Mutating a nanobody against a protein adenylyltransferase

The target is a protein adenylyltransferase, or possibly one domain of it: MKREQALKLLREHKQEFEEQYGITRLGIFGSVARDEAVDSSDVDVVVEMPPDMFARVSLKEELETIFRSKVDLVRYWRRMNHYLKRRIDREAYYV

The starting nanobody, numbered sequentially rather than by an antibody scheme, is: QVQLVESGGGLVQPGGSLRLSCAASGITSRYNAMGWYRQAPGKQRELVARSLTERNIQYADSVKGRFTISRDNDKSTVYLQMNSLKPEDTAVYYCNIQVFDLDSDSSDESWGQGTQVTVSS

Folding the sequences together gives this model.
């Protein structure tokens, strides 16, 4: 999946996700964001949202349907894993 | 601290209706989920209905179509309209709130004292 394809799909759904899951930021990182993804690559998605486990599971499932790929959904927050936070800060594209 | 005050429980015939109310005070974040859980004797507490947003509402399968959760954010109150009540709905019903902080990986949870609902002929 190309970066711009993933971003287009996220833009098309962002308002729905804000209303349904309380998200405030939505983006991609990792190999899709770098345009280095292969057919077997997961889509790395980053969100800012309430730490609600029910909402997180539902959102991940919707994203996997939308992308037709496995999604690795990461919640961005101030005290998250330091190395992952720095990687996201460097690589992420937000919609 | 969030405090929850429940009302509306009681004894009702099968097929009857009750409306539970839970008023919250001390909420410190607009990011919160409110809901109802229940516990019958000898059973684990189970989710009945939960609302995060107007469009994110969850029901236990056993109550879908019969129970409706709603919120009045101006009054910080959550309601559970219970219709077509059955004897298996007999339980203590607990109001619950989870208050979220976007800078945390968890929530602060508070429970009401519980209100008895008994469905019996």
């Amino acid at each position: 999946m190309k970066r711009e394809q993933a971003l287009k799909l996220l833009r098309e759904h962002k308002q729905e996700f804000e209303e349904q899951y309380g998200i405030t930021r939505l983006g991609i990182f990792g190999s899709v964001a770098r345009d280095e993804a292969v057919d077997s690559s997961d889509v790395d998605v980053v969100v800012e949202m309430p730490p609600d486990m029910f909402a997180r599971v539902s959102l991940k499932e919707e994203l996997e349907t939308i992308f037709r790929s496995k999604v690795d959904l990461v919640r961005y927050w101030r005290r998250m894993n330091h190395y992952l936070k720095r990687r996201i800060d460097r690589e992420a594209y937000y919609v | 601290q969030v405090q929850l005050v429940e009302s509306g429980g009681g004894l009702v015939q099968p097929g009857g209706s009750l409306r539970l109310s839970c008023a919250a005070s001390g909420i410190t974040s607009r990011y919160n989920a409110m809901g109802w859980y229940r516990q019958a004797p000898g059973k684990q507490r189970e989710l009945v209905a939960r609302s995060l947003t107007e469009r994110n509402i969850q029901y236990a399968d056993s109550v879908k179509g019969r129970f409706t959760i709603s919120r009045d954010n101006d009054k910080s109150t959550v309601y559970l309209q219970m219709n077509s009540l059955k004897p298996e709905d007999t339980a203590v019903y607990y109001c619950n709130i989870q208050v979220f902080d976007l800078d945390s990986d968890s929530s602060d949870e508070s429970w009401g004292q519980g209100t008895q609902v008994t469905v019996s002929s």

The site on the target includes helical residues Glu19, Gln20, Tyr21, Phe54, Ala55 and Ser58, a loop from Met49 to Asp52, and strand residue Arg75 with nearby Trp77 and Arg78. Every structure here, and every verdict on whether binding rises, falls or holds, is computed rather than measured. Each step mutates the parent sequence, the best nanobody so far, and is compared with it.

Q: In CDR2, Arg55 lies against the target's Glu19 and forms a salt bridge with it. What does R55G do?

A: Predicted binding is sharply reduced, and no reliable pose emerges. Glycine probably gives up the side-chain contact while loosening the loop.

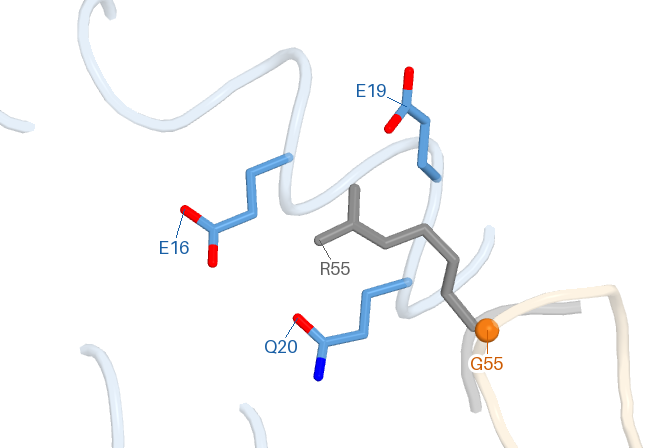
R55G is overlaid on the parent's pose near target Glu19 and Gln20, with the old side chain gray, the new residue orange and the target blue. Each close-up shows one of several predicted models, with close polar atoms joined by dashes; a bond that most other predictions lack is treated as absent in the text.

Q: Tyr31 in CDR1 rests on the target's Pro50. What about Y31F/R55Q, which also replaces the partner of Glu19?

A: Predicted binding is essentially unchanged, so the parent stays. Phe31 still covers Pro50, and Gln55 lies along target Glu19 and Gln20. A long polar side chain may serve at 55 even without a salt bridge.

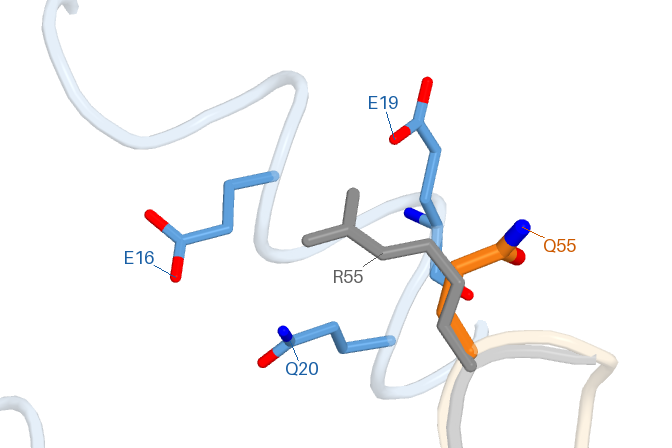
R55Q is shown with target Glu16, Glu19 and Gln20.

Q: In CDR3, Phe100 covers the target's Pro50, Pro51 and Asp52, while Asp105 touches its Trp77. How does F100E/D105S fare?

A: It ranks far worse, without a dependable pose. Glu100 would put a negative charge beside target Asp52, though either mutation could be responsible.

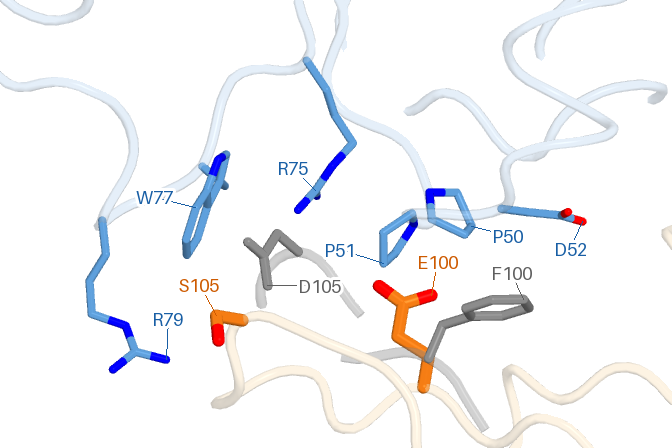
F100E/D105S is overlaid on the parent's pose near target Pro50, Pro51, Asp52 and Trp77.

Q: Leu52 in CDR2 only grazes the target's Tyr21, Asp52 and Ala55. What follows from L52M/R55E, which also reverses the charge facing Glu19?

A: By the model, this variant is much less likely to bind, and its placement is uncertain. Repulsion between Glu55 and target Glu19 is plausible, but methionine's share is unknown.

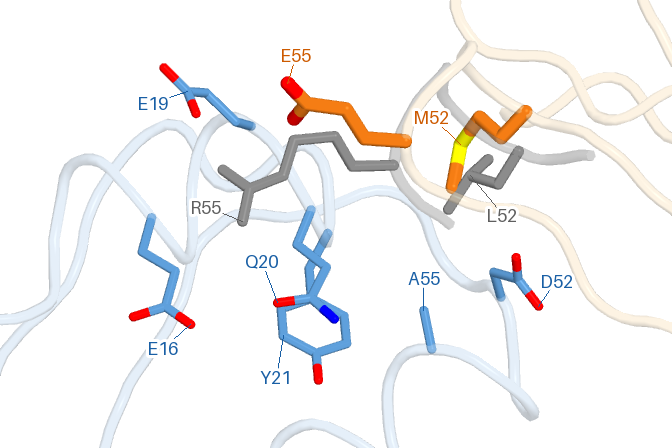
L52M/R55E is overlaid on the parent's pose near target Glu19, Tyr21, Asp52 and Ala55.

Q: Asn56 in CDR2 touches the target's Gln20 and hydrogen-bonds to its backbone. Asp103 in CDR3 brushes target Trp77, Arg78 and Arg79. What does N56S/D103Y bring?

A: Predicted affinity is much lower, with no clear binding mode. Serine may be too short to reach Gln20, or tyrosine may fit poorly.

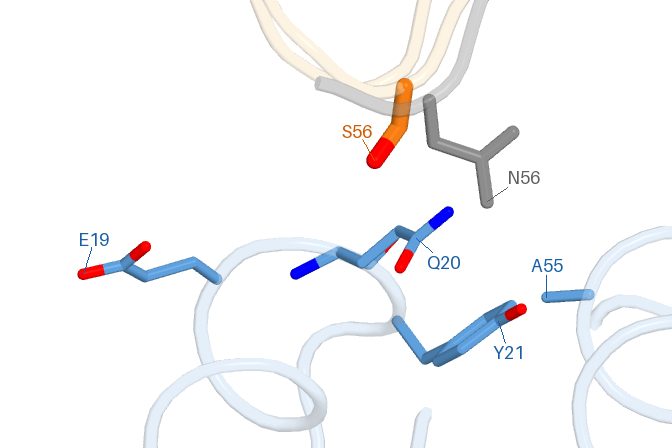
N56S is overlaid on the parent's pose near target Gln20, Tyr21 and Ala55.

Q: R55T/D105E changes the residues touching the target's Glu19 and Trp77. What happens?

A: The pair ranks far worse and yields no trustworthy pose. Short, branched threonine may lack the reach of arginine or glutamine, although the longer acid at 105 could also matter.

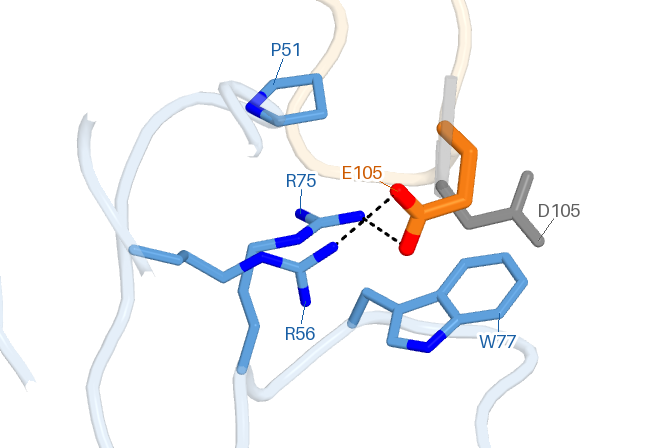
D105E is shown with target Arg75 and Trp77.

Q: What if N56F alone replaces the asparagine bonded to the backbone of target Gln20?

A: Predicted binding is greatly improved, and this becomes the parent sequence. Phe56 nestles among target Gln20, Tyr21, Phe54, Ala55 and Ser58. Filling this partly hydrophobic patch between helices apparently outweighs the lost hydrogen bond. The binder's Leu52 and Thr53 now pack against target Asp52 and Gln20 respectively, while its Arg50 leaves target Phe54.

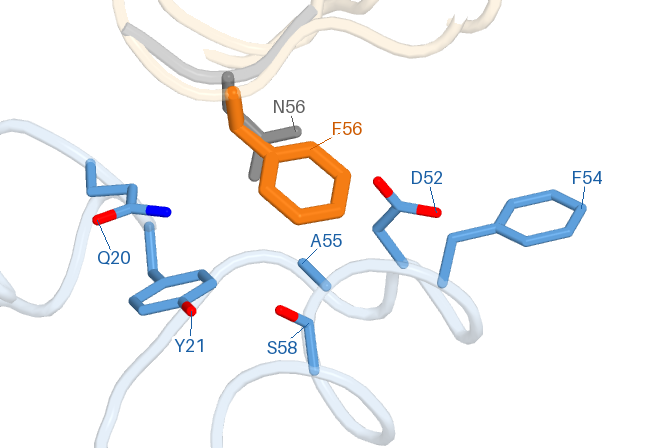
N56F is shown with target Gln20, Tyr21, Phe54, Ala55 and Ser58.

Q: Arg50 in CDR2 makes a salt bridge with the target's Asp52. How does R50P compare?

A: It ranks far below the parent, and the model cannot place it reliably. Proline removes the charge and may also distort the backbone.

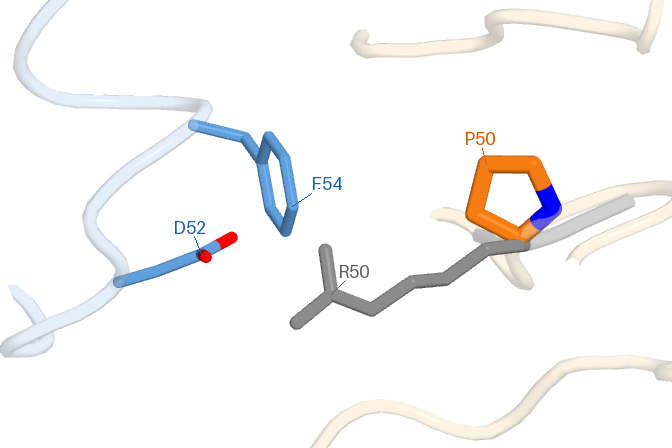
R50P is overlaid on the parent's pose near target Asp52 and Phe54.

Q: Phe100 sits on the target's Pro50 to Asp52, and Ser104 makes a backbone hydrogen bond to its Arg75. What comes of F100R/S104A?

A: Predicted affinity is far lower. Yet Arg100 still touches both prolines and adds a salt bridge to Asp52, and Ala104 keeps the backbone bond. The contacts do not explain the drop.

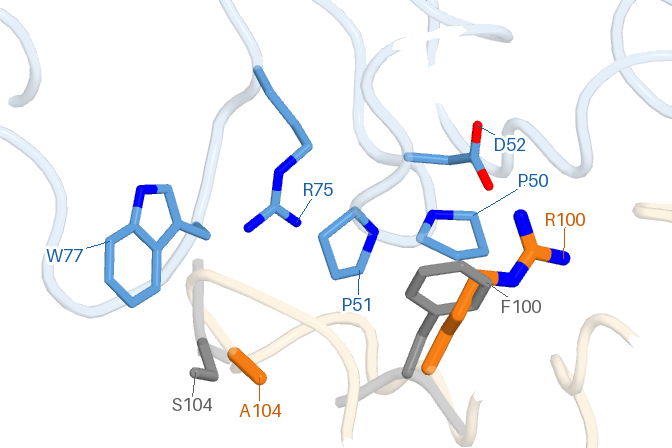
F100R/S104A is shown with target Pro50, Pro51, Asp52 and Arg75.

Q: Leu102 in CDR3 leans on the target's Pro50 and bonds through its backbone to Arg75. What about R50N/L102A, which also changes the partner of target Asp52?

A: Binding becomes much less likely by the model, with no settled pose. Losing the charge pair, the leucine's hydrophobic contact, or both could account for it.

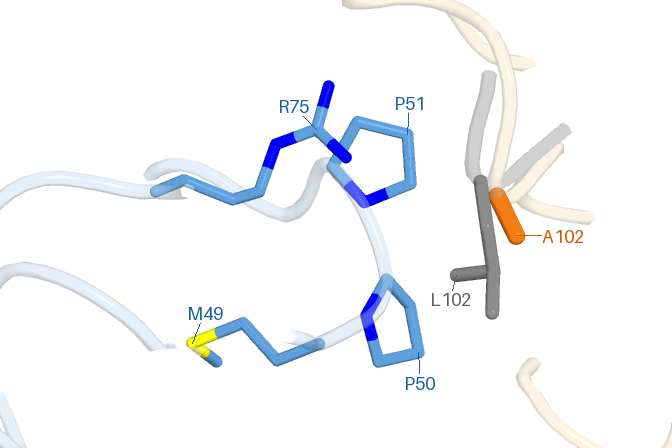
L102A is shown with target Met49, Pro50, Pro51 and Arg75.

Q: Phe56 occupies the patch around target Tyr21, and Phe100 covers the target's prolines. Where does F56N/F100Y land?

A: It ranks far worse and lacks a convincing pose. Restoring asparagine presumably undoes the earlier gain, so tyrosine at 100 cannot be judged separately.

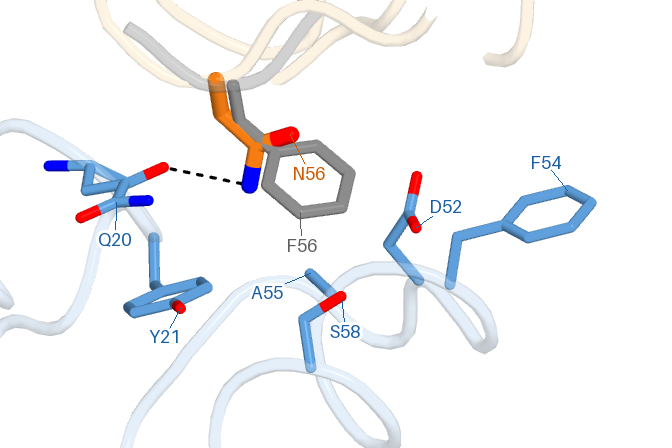
F56N is shown with target Gln20, Tyr21, Phe54 and Ala55.

Q: R50A puts a small residue in place of the arginine paired with target Asp52. What is the result?

A: Predicted binding is heavily reduced, again without a reliable pose. Alanine is easy on a backbone, so the missing arginine side chain likely explains this and the other losses at 50, at least in part.

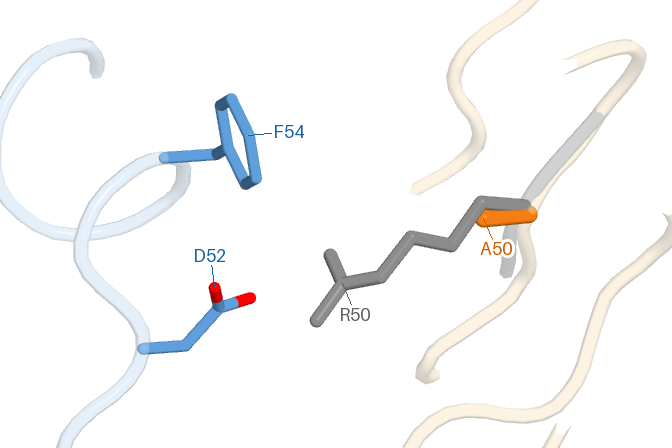
R50A is overlaid on the parent's pose near target Asp52 and Phe54.

Q: Ser104 holds the target's Arg75 through a backbone hydrogen bond. What does S104P do?

A: The ranking falls steeply, and no pose is well supported. Proline has no amide hydrogen and restricts the backbone, either of which could disrupt this bond.

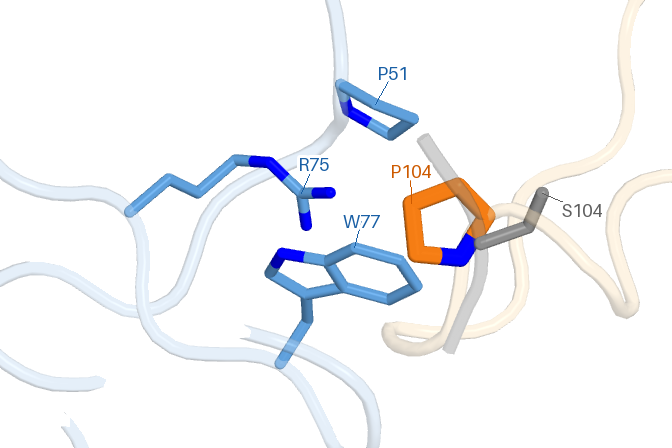
S104P is shown with target Pro51, Arg75 and Trp77.

Q: Gln58 in CDR2 touches the target's Phe54, while Asp108 in CDR3 has no lasting target contact. How does Q58F/D108V fare?

A: Predicted affinity is higher, and both mutations join the parent sequence. Neither new side chain touches the target consistently, but the binder's framework Leu47 and its Arg50 now meet target Phe54, and Arg55 packs against Glu19. The benefit may be indirect, and neither mutation can be credited alone.

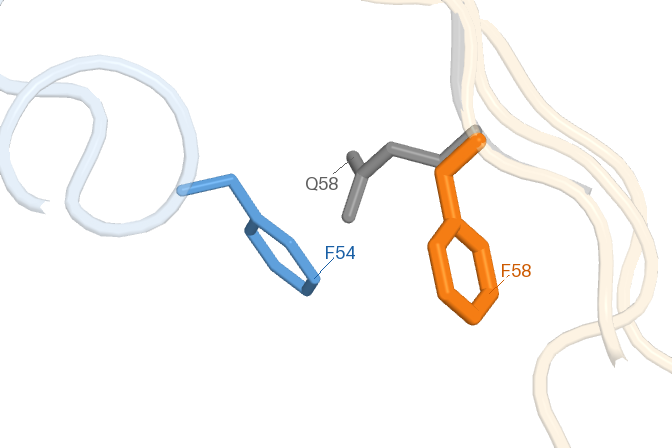
Q58F is shown with target Phe54.

Q: Asp103 only skims the target's Trp77 and Arg78. What happens with D103Y by itself?

A: This variant ranks far worse. Tyr103 gains a backbone-to-backbone hydrogen bond with Arg78, but the binder's Leu47 loses target Phe54. The binder may shift, or the acid may have suited this arginine-rich edge.

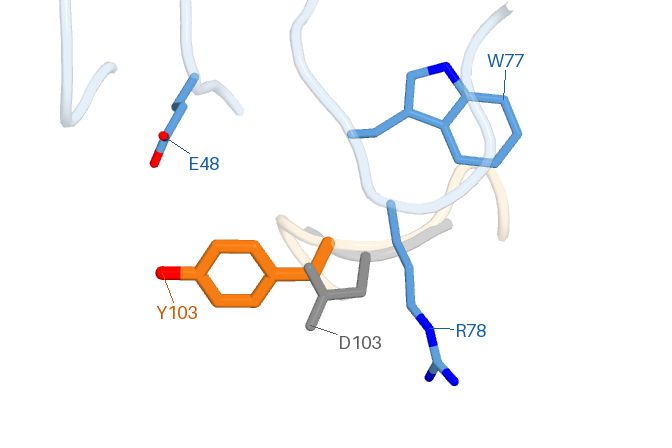
D103Y is shown with target Glu48, Trp77 and Arg78.

Q: Glu54 in CDR2 makes no stable target contact, whereas Arg55 touches target Gln20 and pairs with Glu19. What about E54T/R55G?

A: Predicted binding is much reduced. Thr54 just grazes target Glu19 and Gly22, Gly55 holds nothing, and the binder's Thr53 loses its hydrogen bonds to the backbone of Glu19 and Gln20. Since R55G also fares badly alone, the side chain at 55 may help seat this loop.

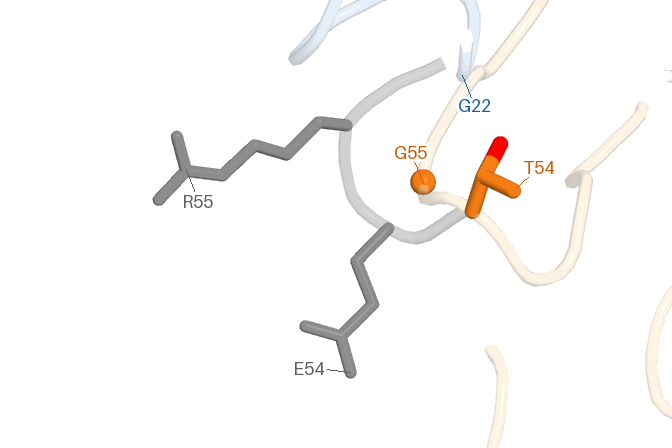
E54T/R55G is shown near target Gly22, with the parent overlaid on the variant's pose.

Q: Neither Asn32 in CDR1 nor Glu54 touches the target steadily. What does N32Y/E54T do?

A: It ranks worse, so the parent stays. Neither replacement gains a lasting contact, leaving the decline unexplained by the interface.

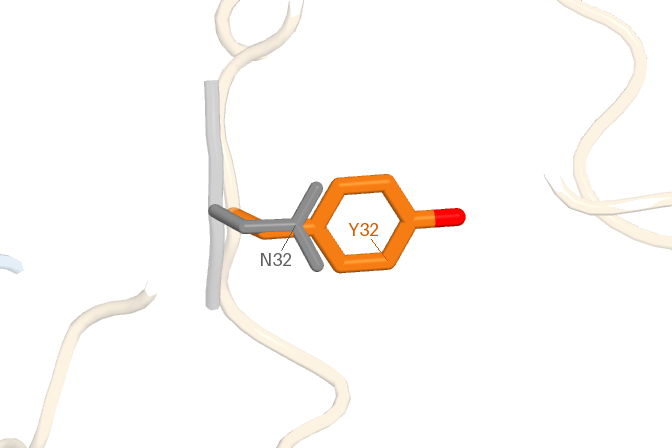
N32Y is shown with no target residue close enough to draw.

The best design overall carries N56F/Q58F/D108V and ranks far better than the start, with a moderately confident predicted interface: QVQLVESGGGLVQPGGSLRLSCAASGITSRYNAMGWYRQAPGKQRELVARSLTERFIFYADSVKGRFTISRDNDKSTVYLQMNSLKPEDTAVYYCNIQVFDLDSDSSVESWGQGTQVTVSS

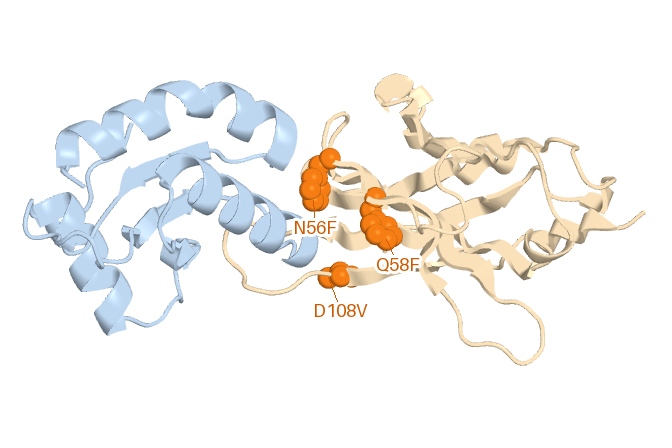
The final complex has the target in pale blue, the binder in pale orange and the mutated side chains as orange spheres.

What does this target want from a binder? The predictions favor an aromatic ring at binder position 56, filling the patch around target Tyr21, Phe54 and Ala55, and arginine at 50 to pair with target Asp52. At 55 they favor a long side chain, arginine or possibly glutamine, along target Glu19, while the binder's Thr53 bonds to the nearby target backbone. Phe58 and Val108 are favored as a pair.

The target's proline loop is covered by the binder's Tyr31, Phe100 and Leu102, suggesting a need for aromatic or hydrophobic side chains, although none is tested alone. The backbones of binder residues 102 and 104 hold target Arg75, and Asp105 pairs with that arginine while touching Trp77.

The predictions argue against removing Arg50, glycine at 55, tyrosine at 103 and proline at 104, and more tentatively against acids facing target Glu19 or Asp52. A new salt bridge or hydrogen bond does not guarantee better predicted binding, and the clearest single gain comes from trading a hydrogen bond for broader packing.